# Side-chain swaps in an antibody Fv against translation initiation factor 2D

The target is translation initiation factor 2D from Tetraselmis sp. GSL018.

Target sequence: MLPQQLISRGSVRVLKKGNLSPISIQTKKRQGNKKVTCVVGLETFAVDPKQFANRVQRRFACSASYDELEGSKNKNHYEIVIQGDKATQIAHLLMDDYGVPQKFISNADACSRKGK

Starting Fv, with VH and VL each numbered sequentially: VH: EVQLQESGPSLVKPSQTLSLTCSVTGDSISEGGWSWIRKFPGNKLEYMGYIWSSVYTVYHPSLKSRISITRDTSKNQYYLQLNSVTTEDTATYYCARGSFSYWGQGTSVTVSS VL: DIVLTQSPATLSVTPGDSVSLSCRASQSVSTGLHWYQQKSHESPRLLIKYGKSLASGIPSRFSGSGSGTDFTLSINSVETEDFGMYFCQQDYYFLRTFGGGTKLEIK

Co-folded model of the target and the binder:
């Protein structure tokens, strides 16, 4: 649970319990039977997308990239695209290293990339 | 490969503040989550609180008015402060990473006059 | 708060016996439940993560099962080194909680 404290003027923001968006992890197929794992929502837990992508690459010896999502509502929101089917390993990484509660990790179909 | 080590006083008087340090090697505390846990006489474990991404904390509700968890990323250390201690705070204190795969050795703290 | 109730509180066995330890959650924790062993004067040691996954370096005589509210830790053919305290712990919610423990002791 994030504390209910307001982040304005550089102070801690107050977030309600149960109002947090989960981190979404979804494996998708690509051409040639290739698979990618898409992660969105890291910002809810203040996980830096660049640092996360780098940790994934080091941990799993695979490529990982990050791109800002399109649209004004998605300013500073990122999608991480990871080579291969890594959904379970990514969920465990978020829980094991980052301490994200399992309640807030979802294998939902929210992953998408716009403007290929 | 991640190692955690607690340090601090072994004896604290009632009403004083207990201050403990967790020194971490093998990983950066600026990433991930870092916890304090204590074990009371009688083998009861209590999750005291958690800090992650250097921004957010979660504390056990019974401790919320007395506890503070902070960090110093330049020293790769994080800290526990527990104010207004009583004899009921006598316990072995552990620091741990995330899902508790890595624990410190523990430090015994007695609260006594 | 999620209360984890472990039973029995104490289990007395002879080396070679097979045993099961129970952990019941007051509400579902999905698979976010882990098992630890703690011997005297040592730090807790992770045995089973996510209900059933054996942690690195843990002998295969340990196994875990269950999800939701009912979880079991099994030890097939207890060895003398296995005596000590066993705890379950959940991290499905932000406020992590531990069970009260089961003491495994020699009969």
């Amino acid at each position: 649970m994030l504390p209910q404290q307001l982040i304005s003027r550089g102070s801690v923001r107050v977030l309600k319990k149960g109002n947090l968006s989960p981190i979404s992890i979804q494996t998708k197929k690509r051409q040639g039977n290739k698979k990618v794992t898409c992660v969105v929502g890291l910002e809810t837990f203040a996980v830096d997308p660049k640092q996360f992508a780098n940790r994934v690459q080091r941990r799993f010896a695979c490529s990982a990239s990050y791109d800002e999502l399109e649209g004004s509502k998605n300013k500073n929101h990122y999608e991480i695209v990871i080579q291969g089917d890594k959904a379970t390993q990514i969920a465990h990484l978020l829980m094991d290293d980052y301490g994200v509660p399992q309640k807030f990790i979802s294998n939902a179909d929210a992953c998408s990339r716009k403007g290929k | 490969e991640v190692q955690l080590q607690e340090s601090g006083p072994s004896l604290v008087k009632p009403s004083q503040t207990l201050s403990l340090t967790c020194s971490v090697t093998g990983d950066s505390i600026s990433e991930g989550g870092w916890s304090w846990i204590r074990k009371f006489p009688g083998n009861k474990l209590e999750y005291m609180g958690y800090i992650w991404s250097s921004v957010y904390t979660v504390y056990h509700p019974s401790l919320k008015s007395r506890i503070s968890i902070t960090r110093d990323t330049s020293k790769n250390q994080y800290y526990l402060q527990l104010n207004s201690v009583t004899t009921e705070d006598t316990a072995t204190y552990y620091c741990a990473r995330g899902s508790f795969s890595y624990w410190g050795q523990g430090t015994s703290v007695t609260v006594s006059s | 708060d999620i209360v984890l109730t472990q039973s029995p509180a104490t289990l007395s066995v002879t080396p070679g016996d097979s045993v099961s330890l129970s952990c019941r959650a007051s509400q579902s924790v999905s698979t976010g439940l882990h098992w630890y062993q703690q011997k005297s004067h040592e730090s807790p040691r992770l045995l089973i993560k996510y209900g059933k996954s054996l942690a690195s370096g843990i002998p295969s005589r340990f196994s875990g099962s269950g999800s939701g509210t009912d979880f079991t830790l099994s030890i097939n053919s207890v060895e003398t080194e296995d005596f000590g305290m066993y705890f379950c712990q959940q991290d499905y919610y932000f406020l992590r909680t531990f069970g009260g423990g089961t003491k495994l002791e020699i009969k």

All structures and binding effects here are computed predictions, and none is measured.

## VH Trp52→Leu and VL Tyr92→Asn

Provided VH Trp52→Leu and VL Tyr92→Asn are both present, predicted binding holds about level. VH Leu52 cannot make the indole's hydrogen bond to the target Phe45 backbone, but rests against Phe45 and Tyr98. VL Asn92 trades packing on target Gln102 and Lys103 for further hydrogen bonding to the Lys103 backbone. Gains and losses seem to cancel in a shifted pose, and the starting design remains the parent.

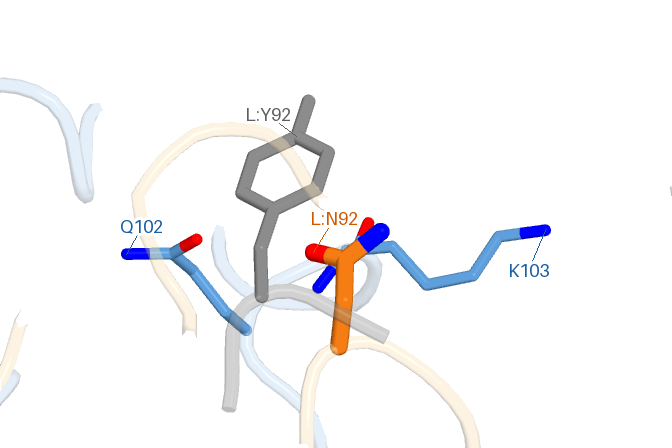
VL Tyr92→Asn, with the old side chain gray, the new one orange, and target Gln102 and Lys103 blue. In every panel, a dashed line is a polar contact in that particular model; only those that persist from model to model count as bonds in the text.

## VH Tyr56→Leu and VL Gly32→Ala

With VH Tyr56→Leu and VL Gly32→Ala, predicted binding improves. VH Tyr56 only grazes the target, whereas leucine settles against target Ser8 as the pose moves. VL Ala32 keeps the backbone hydrogen bond to target Gln102 and adds packing there. VL Ser30 also gains a hydrogen bond to Gln102, and VL Asp91 meets target Met95. Either swap may contribute, and both carry forward in the new parent.

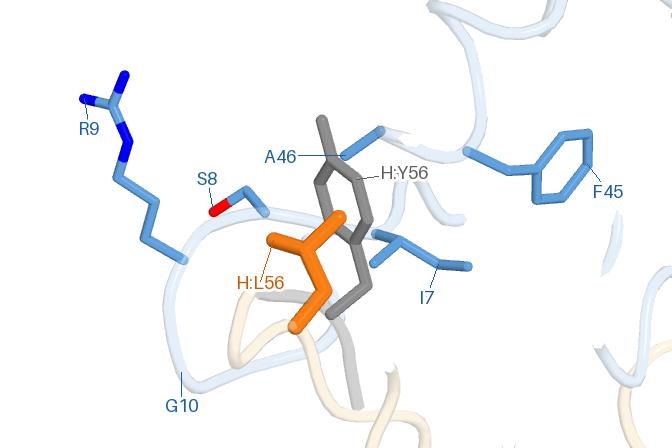
VH Tyr56→Leu near target Ser8, Phe45 and Ala46, with the old binder laid onto the new pose.

## VH Arg97→Lys and VL Leu95→Ile

Were the parent to take on VH Arg97→Lys and VL Leu95→Ile, little change in binding would be expected. Lysine keeps the positive charge, and with it the salt bridge to target Asp97. VL Ile95 loses leucine's contact with target Leu2, apparently a minor one. Neither swap is kept.

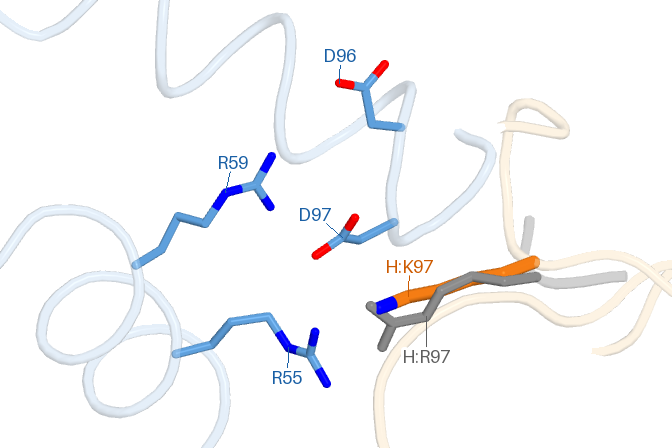
VH Arg97→Lys with target Arg55, Arg59, Asp96 and Asp97.

## VH Ser53→Gly and VL Val29→Thr

Engineered into the parent, VH Ser53→Gly and VL Val29→Thr loosen predicted binding. Neither position grips the target before or after, so their own contacts do not explain the decline. Elsewhere, VL Asp91 parts from target Met95. The parent stands.

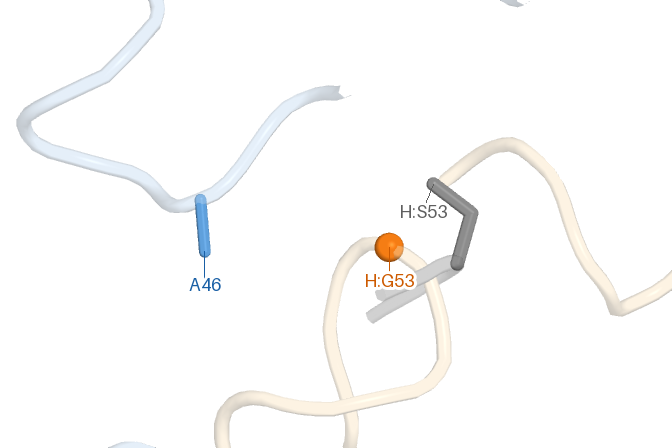
VH Ser53→Gly near target Ala46, with the old binder laid onto the new pose.

## VH Trp52→Thr and VH Phe100→Leu

Following VH Trp52→Thr and VH Phe100→Leu, the modelled complex binds about as well as before. VH Thr52 lies against target Tyr98 instead of Phe45, while VH position 100 still has no stable contact. The pose shifts, breaking the salt bridge from VH Asp27 to target Arg55, but new hydrogen bonds, including those from VH Ser53 and Ser54, may compensate. The parent is retained.

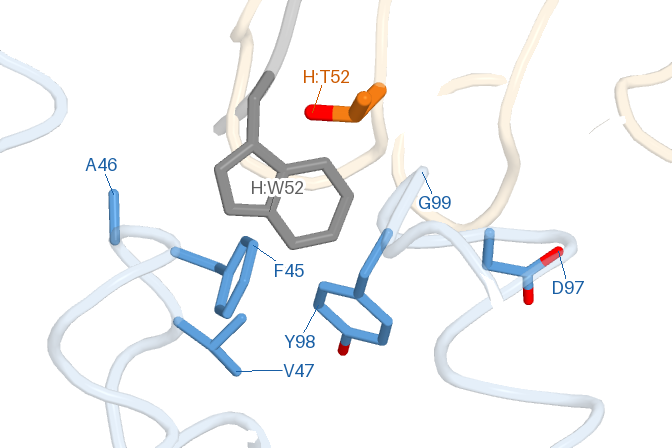
VH Trp52→Thr with target Phe45, Ala46 and Tyr98.

## VH Phe100→Asn and VL Tyr92→His

When it comes to VH Phe100→Asn and VL Tyr92→His, predicted binding stays about where it is. VH Asn100 merely brushes target Asp96. VL His92 preserves packing against target Gln102 and Lys103 and adds hydrogen bonds to Gln102, while VL Ser30 and the VL Thr31 backbone lose theirs. The exchange looks even and is not adopted.

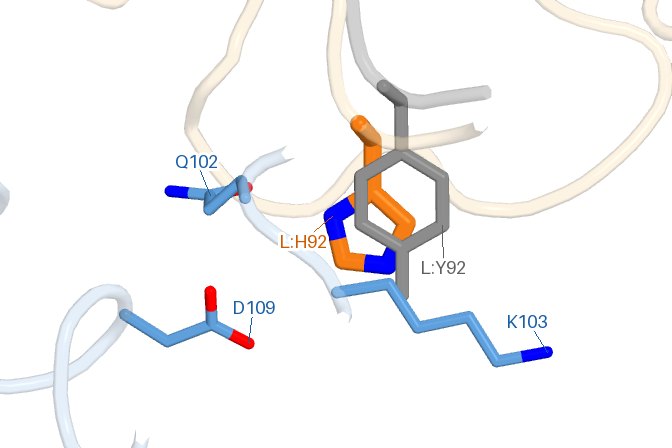
VL Tyr92→His with target Gln102, Lys103 and Asp109.

## VH Gly33→Tyr and VL Ala32→Asp

With VH Gly33→Tyr and VL Ala32→Asp present, the binder's predicted hold loosens sharply. In the parent, these small residues make backbone hydrogen bonds to target Asp97 and Gln102, respectively. Larger side chains could obstruct such close approaches, but the candidate cannot be placed reliably, so the cause is uncertain. Both swaps are dropped.

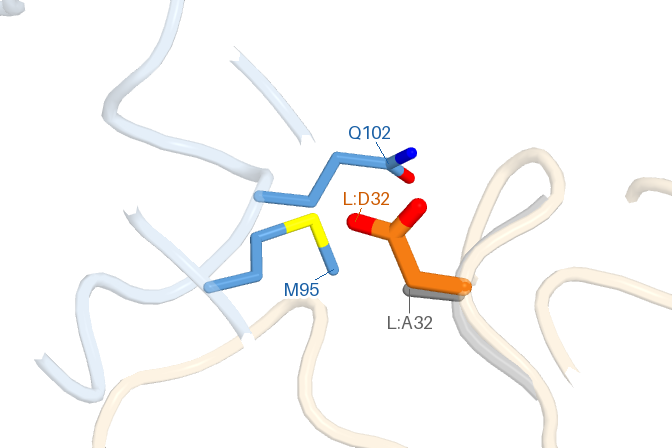
VL Ala32→Asp near target Met95 and Gln102, with the candidate laid onto the parent's pose.

## VH Gly32→Val and VL Lys49→Arg

As for VH Gly32→Val and VL Lys49→Arg, computed binding is essentially unaffected. Valine adds packing against target Arg55, Asp97 and Tyr98, and arginine maintains the salt bridge to target Asp96. However, the pose moves and VL Asp91 leaves target Met95, perhaps offsetting the gain. The parent stays.

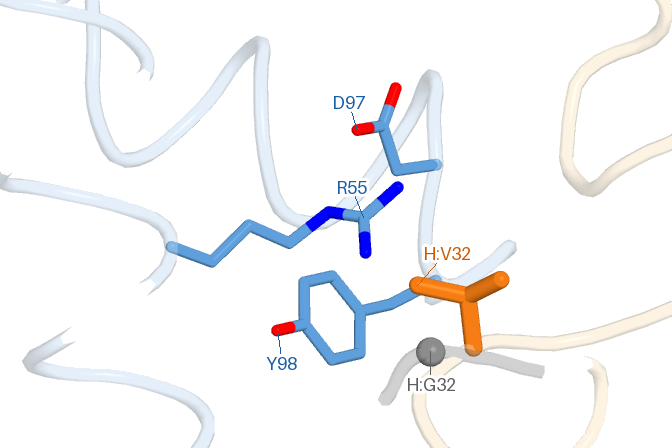
VH Gly32→Val with target Arg55, Asp97 and Tyr98.

## VL Ala32→Tyr and VL Tyr92→His

Were the parent to adopt VL Ala32→Tyr and VL Tyr92→His, the predicted result would be a large loss of binding. VL Tyr32 touches target Met95 and Gln102 but forfeits the backbone hydrogen bond to Gln102, and VL Ser30 and Thr31 lose their bonds to it too. VL His92 bonds to Gln102 but releases target Lys103. Since that histidine is tolerated in an earlier candidate, crowding by tyrosine is the likelier cause. The pair is discarded.

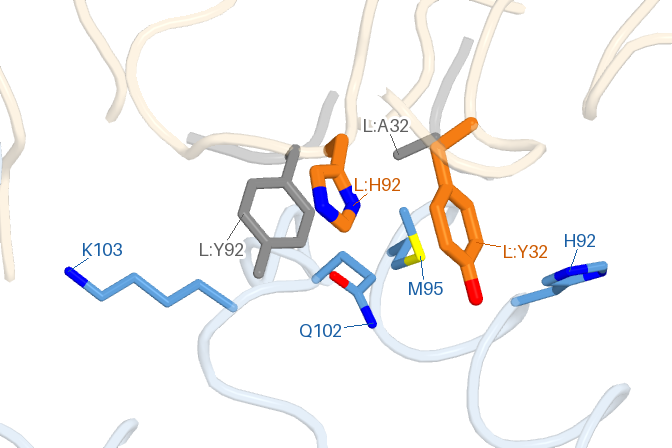
VL Ala32→Tyr and VL Tyr92→His with target Met95, Gln102 and Lys103.

## VH Ser30→Tyr and VH Glu31→Gln

Built into the parent, VH Ser30→Tyr and VH Glu31→Gln roughly preserve predicted binding. In a shifted pose, VH Tyr30 reaches target Met1. Neutral VH Gln31 gives up the salt bridge to target Arg55 and hydrogen-bonds to target Gln51, suggesting that a negative charge is dispensable here. Neither swap carries forward.

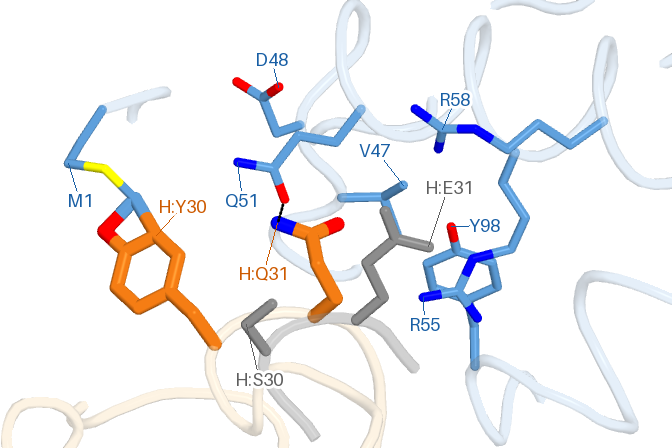
VH Ser30→Tyr and VH Glu31→Gln with target Met1, Gln51 and Arg55.

## VH Gly33→Trp and VL Tyr93→Gln

After VH Gly33→Trp and VL Tyr93→Gln, the complex shows much the same computed binding. The pose adjusts, and VH Trp33 replaces a backbone bond to target Asp97 with a bond to the Asp96 backbone and packing on Tyr98 and Gly99. VL Gln93 only skims target Lys103, where tyrosine packs. Bulk thus seems tolerable at VH position 33, which points to VL Asp32 in the earlier pairing with VH Tyr33. The parent is unchanged.

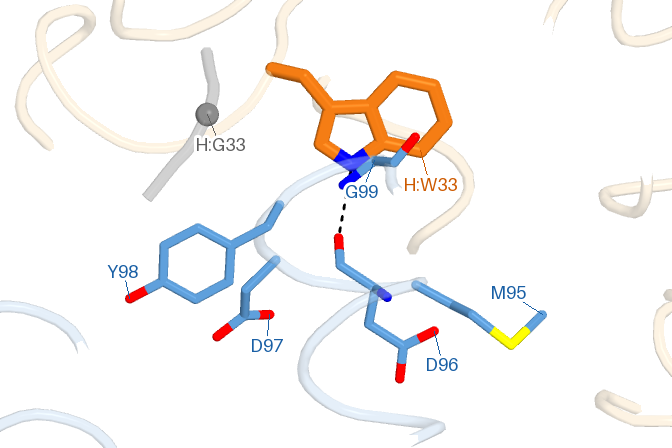
VH Gly33→Trp with target Met95 through Gly99.

## VL Ser30→Lys and VL Ala32→Gly

Turning to VL Ser30→Lys and VL Ala32→Gly, predicted binding gets worse. Lysine loses serine's hydrogen bond to target Gln102, and glycine removes the methyl that rests against it. VL Asp91 also slips off target Met95. This undoes the VL contacts that arrive with alanine and supports their value, though the swaps cannot be separated. Both are rejected.

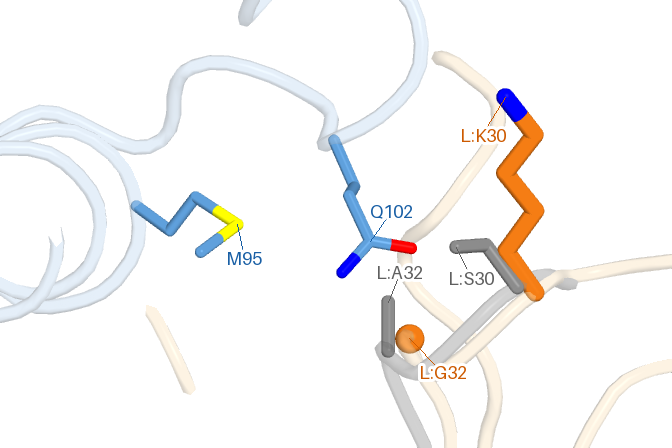
VL Ser30→Lys and VL Ala32→Gly with target Met95 and Gln102.

## VH Gly98→Arg and VL Arg96→Gln

Provided VH Gly98→Arg and VL Arg96→Gln are in place, the hold on the target is expected to loosen. The new VH arginine bonds to the target Gly99 backbone, while the shorter VL glutamine no longer does. Relocating the arginine seems to disturb other contacts, including the salt bridge from VL Lys49 to target Asp96, which disappears. The parent remains.

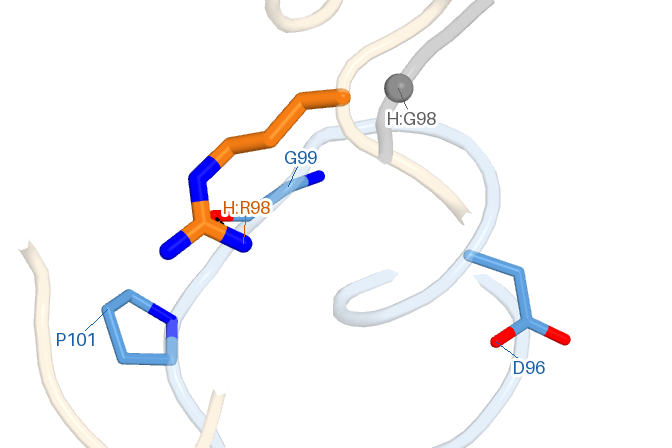
VH Gly98→Arg with target Asp96, Gly99 and Pro101.

## VH Thr57→Asn and VL Leu95→Asp

In the case of VH Thr57→Asn and VL Leu95→Asp, modelled binding is largely unaffected. VH position 57 stays at the fringe, near target Ile7. VL Asp95 loses contact with target Leu2, as isoleucine does, again suggesting that this contact matters little. The candidate is set aside.

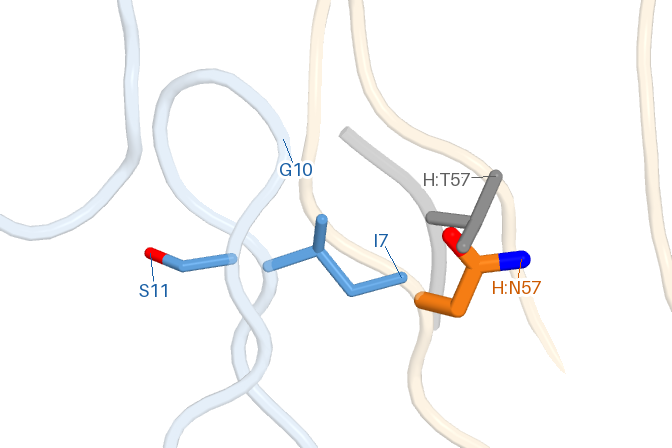
VH Thr57→Asn with target Ile7, Gly10 and Ser11.

## VH Gly98→Arg and VL Ala32→Val

Were the parent to carry VH Gly98→Arg and VL Ala32→Val, predicted binding would fall steeply. The swaps enlarge residues beside target Asp96 and Gln102, and no trustworthy pose emerges to show new contacts. The other candidate with VH Arg98 suffers less, hinting that even valine is too bulky at VL position 32. Neither swap is kept.

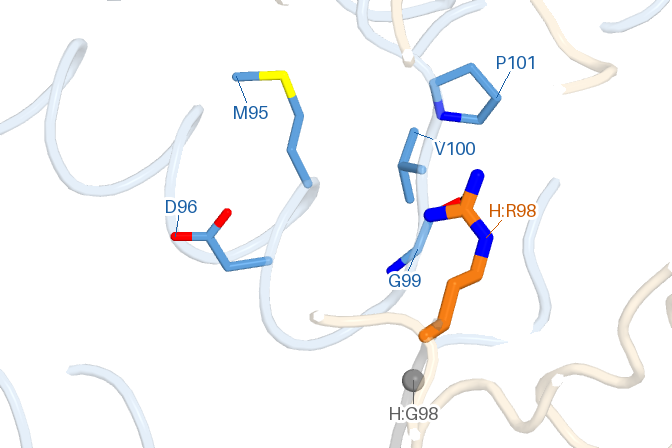
VH Gly98→Arg with target Met95, Asp96, Gly99 and Pro101.

## VL Tyr50→Asp and VL Phe94→Tyr

Introduced together, VL Tyr50→Asp and VL Phe94→Tyr greatly weaken predicted binding. VL Asp50 loses the tyrosine's contacts with target His92, Met95 and Asp96, and that last residue may repel it. VL Tyr94 bonds to the target Gln5 backbone and still touches Phe104, but leaves Leu20, Phe45 and Pro101, a nonpolar patch probably ill suited to a hydroxyl. Either swap could be responsible, and both are dropped.

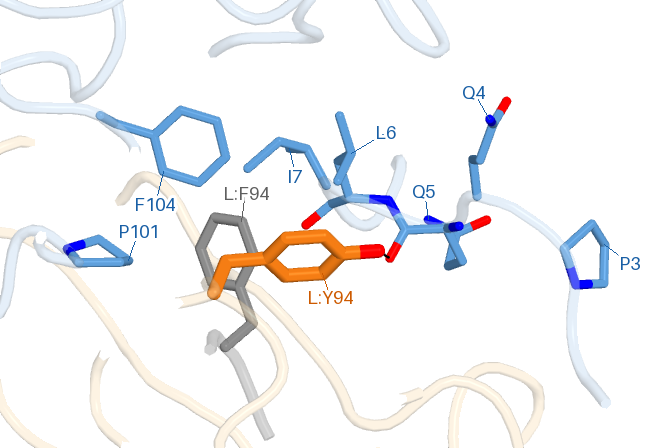
VL Phe94→Tyr with target Gln5, Pro101 and Phe104.

## VL Thr31→His and VL Arg96→Asp

Following VL Thr31→His and VL Arg96→Asp, the complex shows severely impaired predicted binding. Histidine loses threonine's hydrogen bonds to target Gln102. Aspartate cannot replace arginine as a donor to the target Gly99 backbone. The bond from VL Ser30 to Gln102 also goes, so the disruption seems to spread beyond the swapped residues. The parent stands.

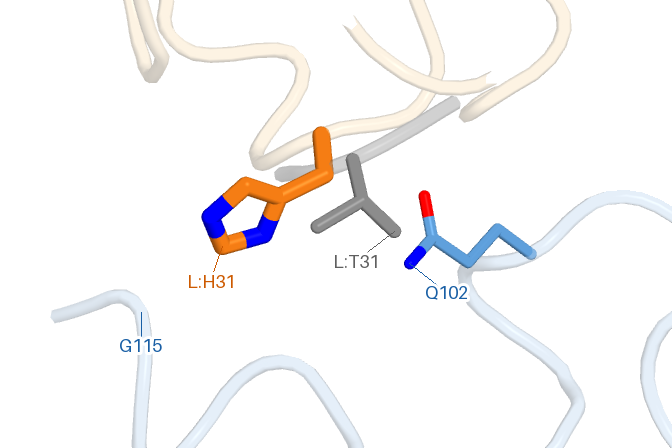
VL Thr31→His with target Gln102 and Gly115.

## VH Glu31→Asn and VH Trp52→Ala

When it comes to VH Glu31→Asn and VH Trp52→Ala, predicted binding gets better. VH Asn31 surrenders the salt bridge to target Arg55 but bonds to that residue through its backbone, and adds packing and a hydrogen bond with target Tyr98. VH Ala52 has only glancing contact with target Phe45. Removing the indole may help asparagine settle, though no candidate isolates either swap. Both carry forward.

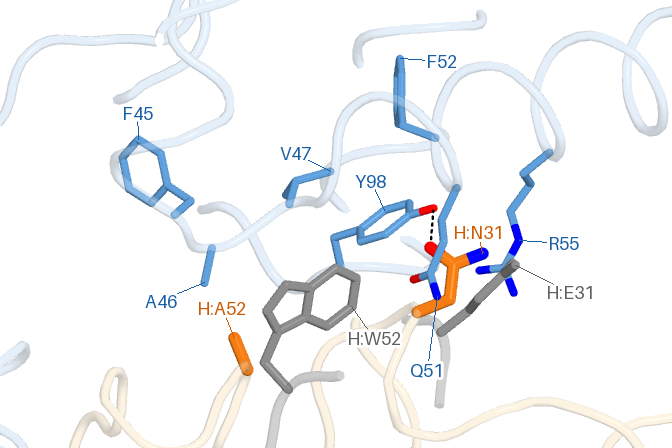
VH Glu31→Asn and VH Trp52→Ala with target Phe45, Gln51, Arg55 and Tyr98.

## The resulting design

This last candidate is the best overall and is predicted to bind better than the start, with a confidently modelled interface. It carries VH Glu31→Asn, VH Trp52→Ala, VH Tyr56→Leu and VL Gly32→Ala.

Final sequence: VH: EVQLQESGPSLVKPSQTLSLTCSVTGDSISNGGWSWIRKFPGNKLEYMGYIASSVLTVYHPSLKSRISITRDTSKNQYYLQLNSVTTEDTATYYCARGSFSYWGQGTSVTVSS VL: DIVLTQSPATLSVTPGDSVSLSCRASQSVSTALHWYQQKSHESPRLLIKYGKSLASGIPSRFSGSGSGTDFTLSINSVETEDFGMYFCQQDYYFLRTFGGGTKLEIK

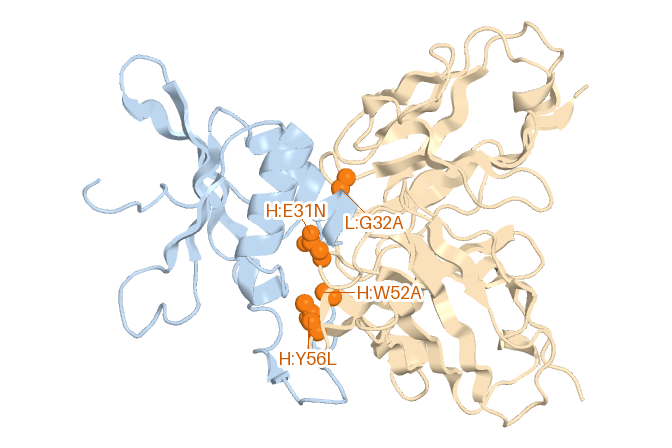
The final complex, with the target pale blue, the binder pale orange and the side chains that differ from the start as orange spheres.

## What this target wants

The predictions favor small residues around target Gln102: VL Ser30 and Thr31 for hydrogen bonds, and VL Ala32 for close packing. Every candidate with something larger at VL position 32 fares far worse, although each carries a second swap.

They also favor aromatic VL Tyr50 against target His92 and Met95, nonpolar VL Phe94 in the patch around target Phe45 and Phe104, and VL Arg96 as a donor to the target Gly99 backbone. Target Asp96 and Asp97 pair with positive charges at VL position 49 and VH position 97, where lysine and arginine both appear to serve.

In VH, the favored combination is a short amide at position 31 beside target Arg55 and Tyr98, alanine at 52, and leucine at 56, which ends up against target Leu6, Phe45 and Ala46. VH position 100 and VL positions 92 and 95 seem more forgiving.

With the caution that all swaps come in pairs, the predictions argue against bulk at VL positions 30 to 32, acids at VL positions 50 and 96, a hydroxyl on VL Phe94, and arginine in place of VH Gly98.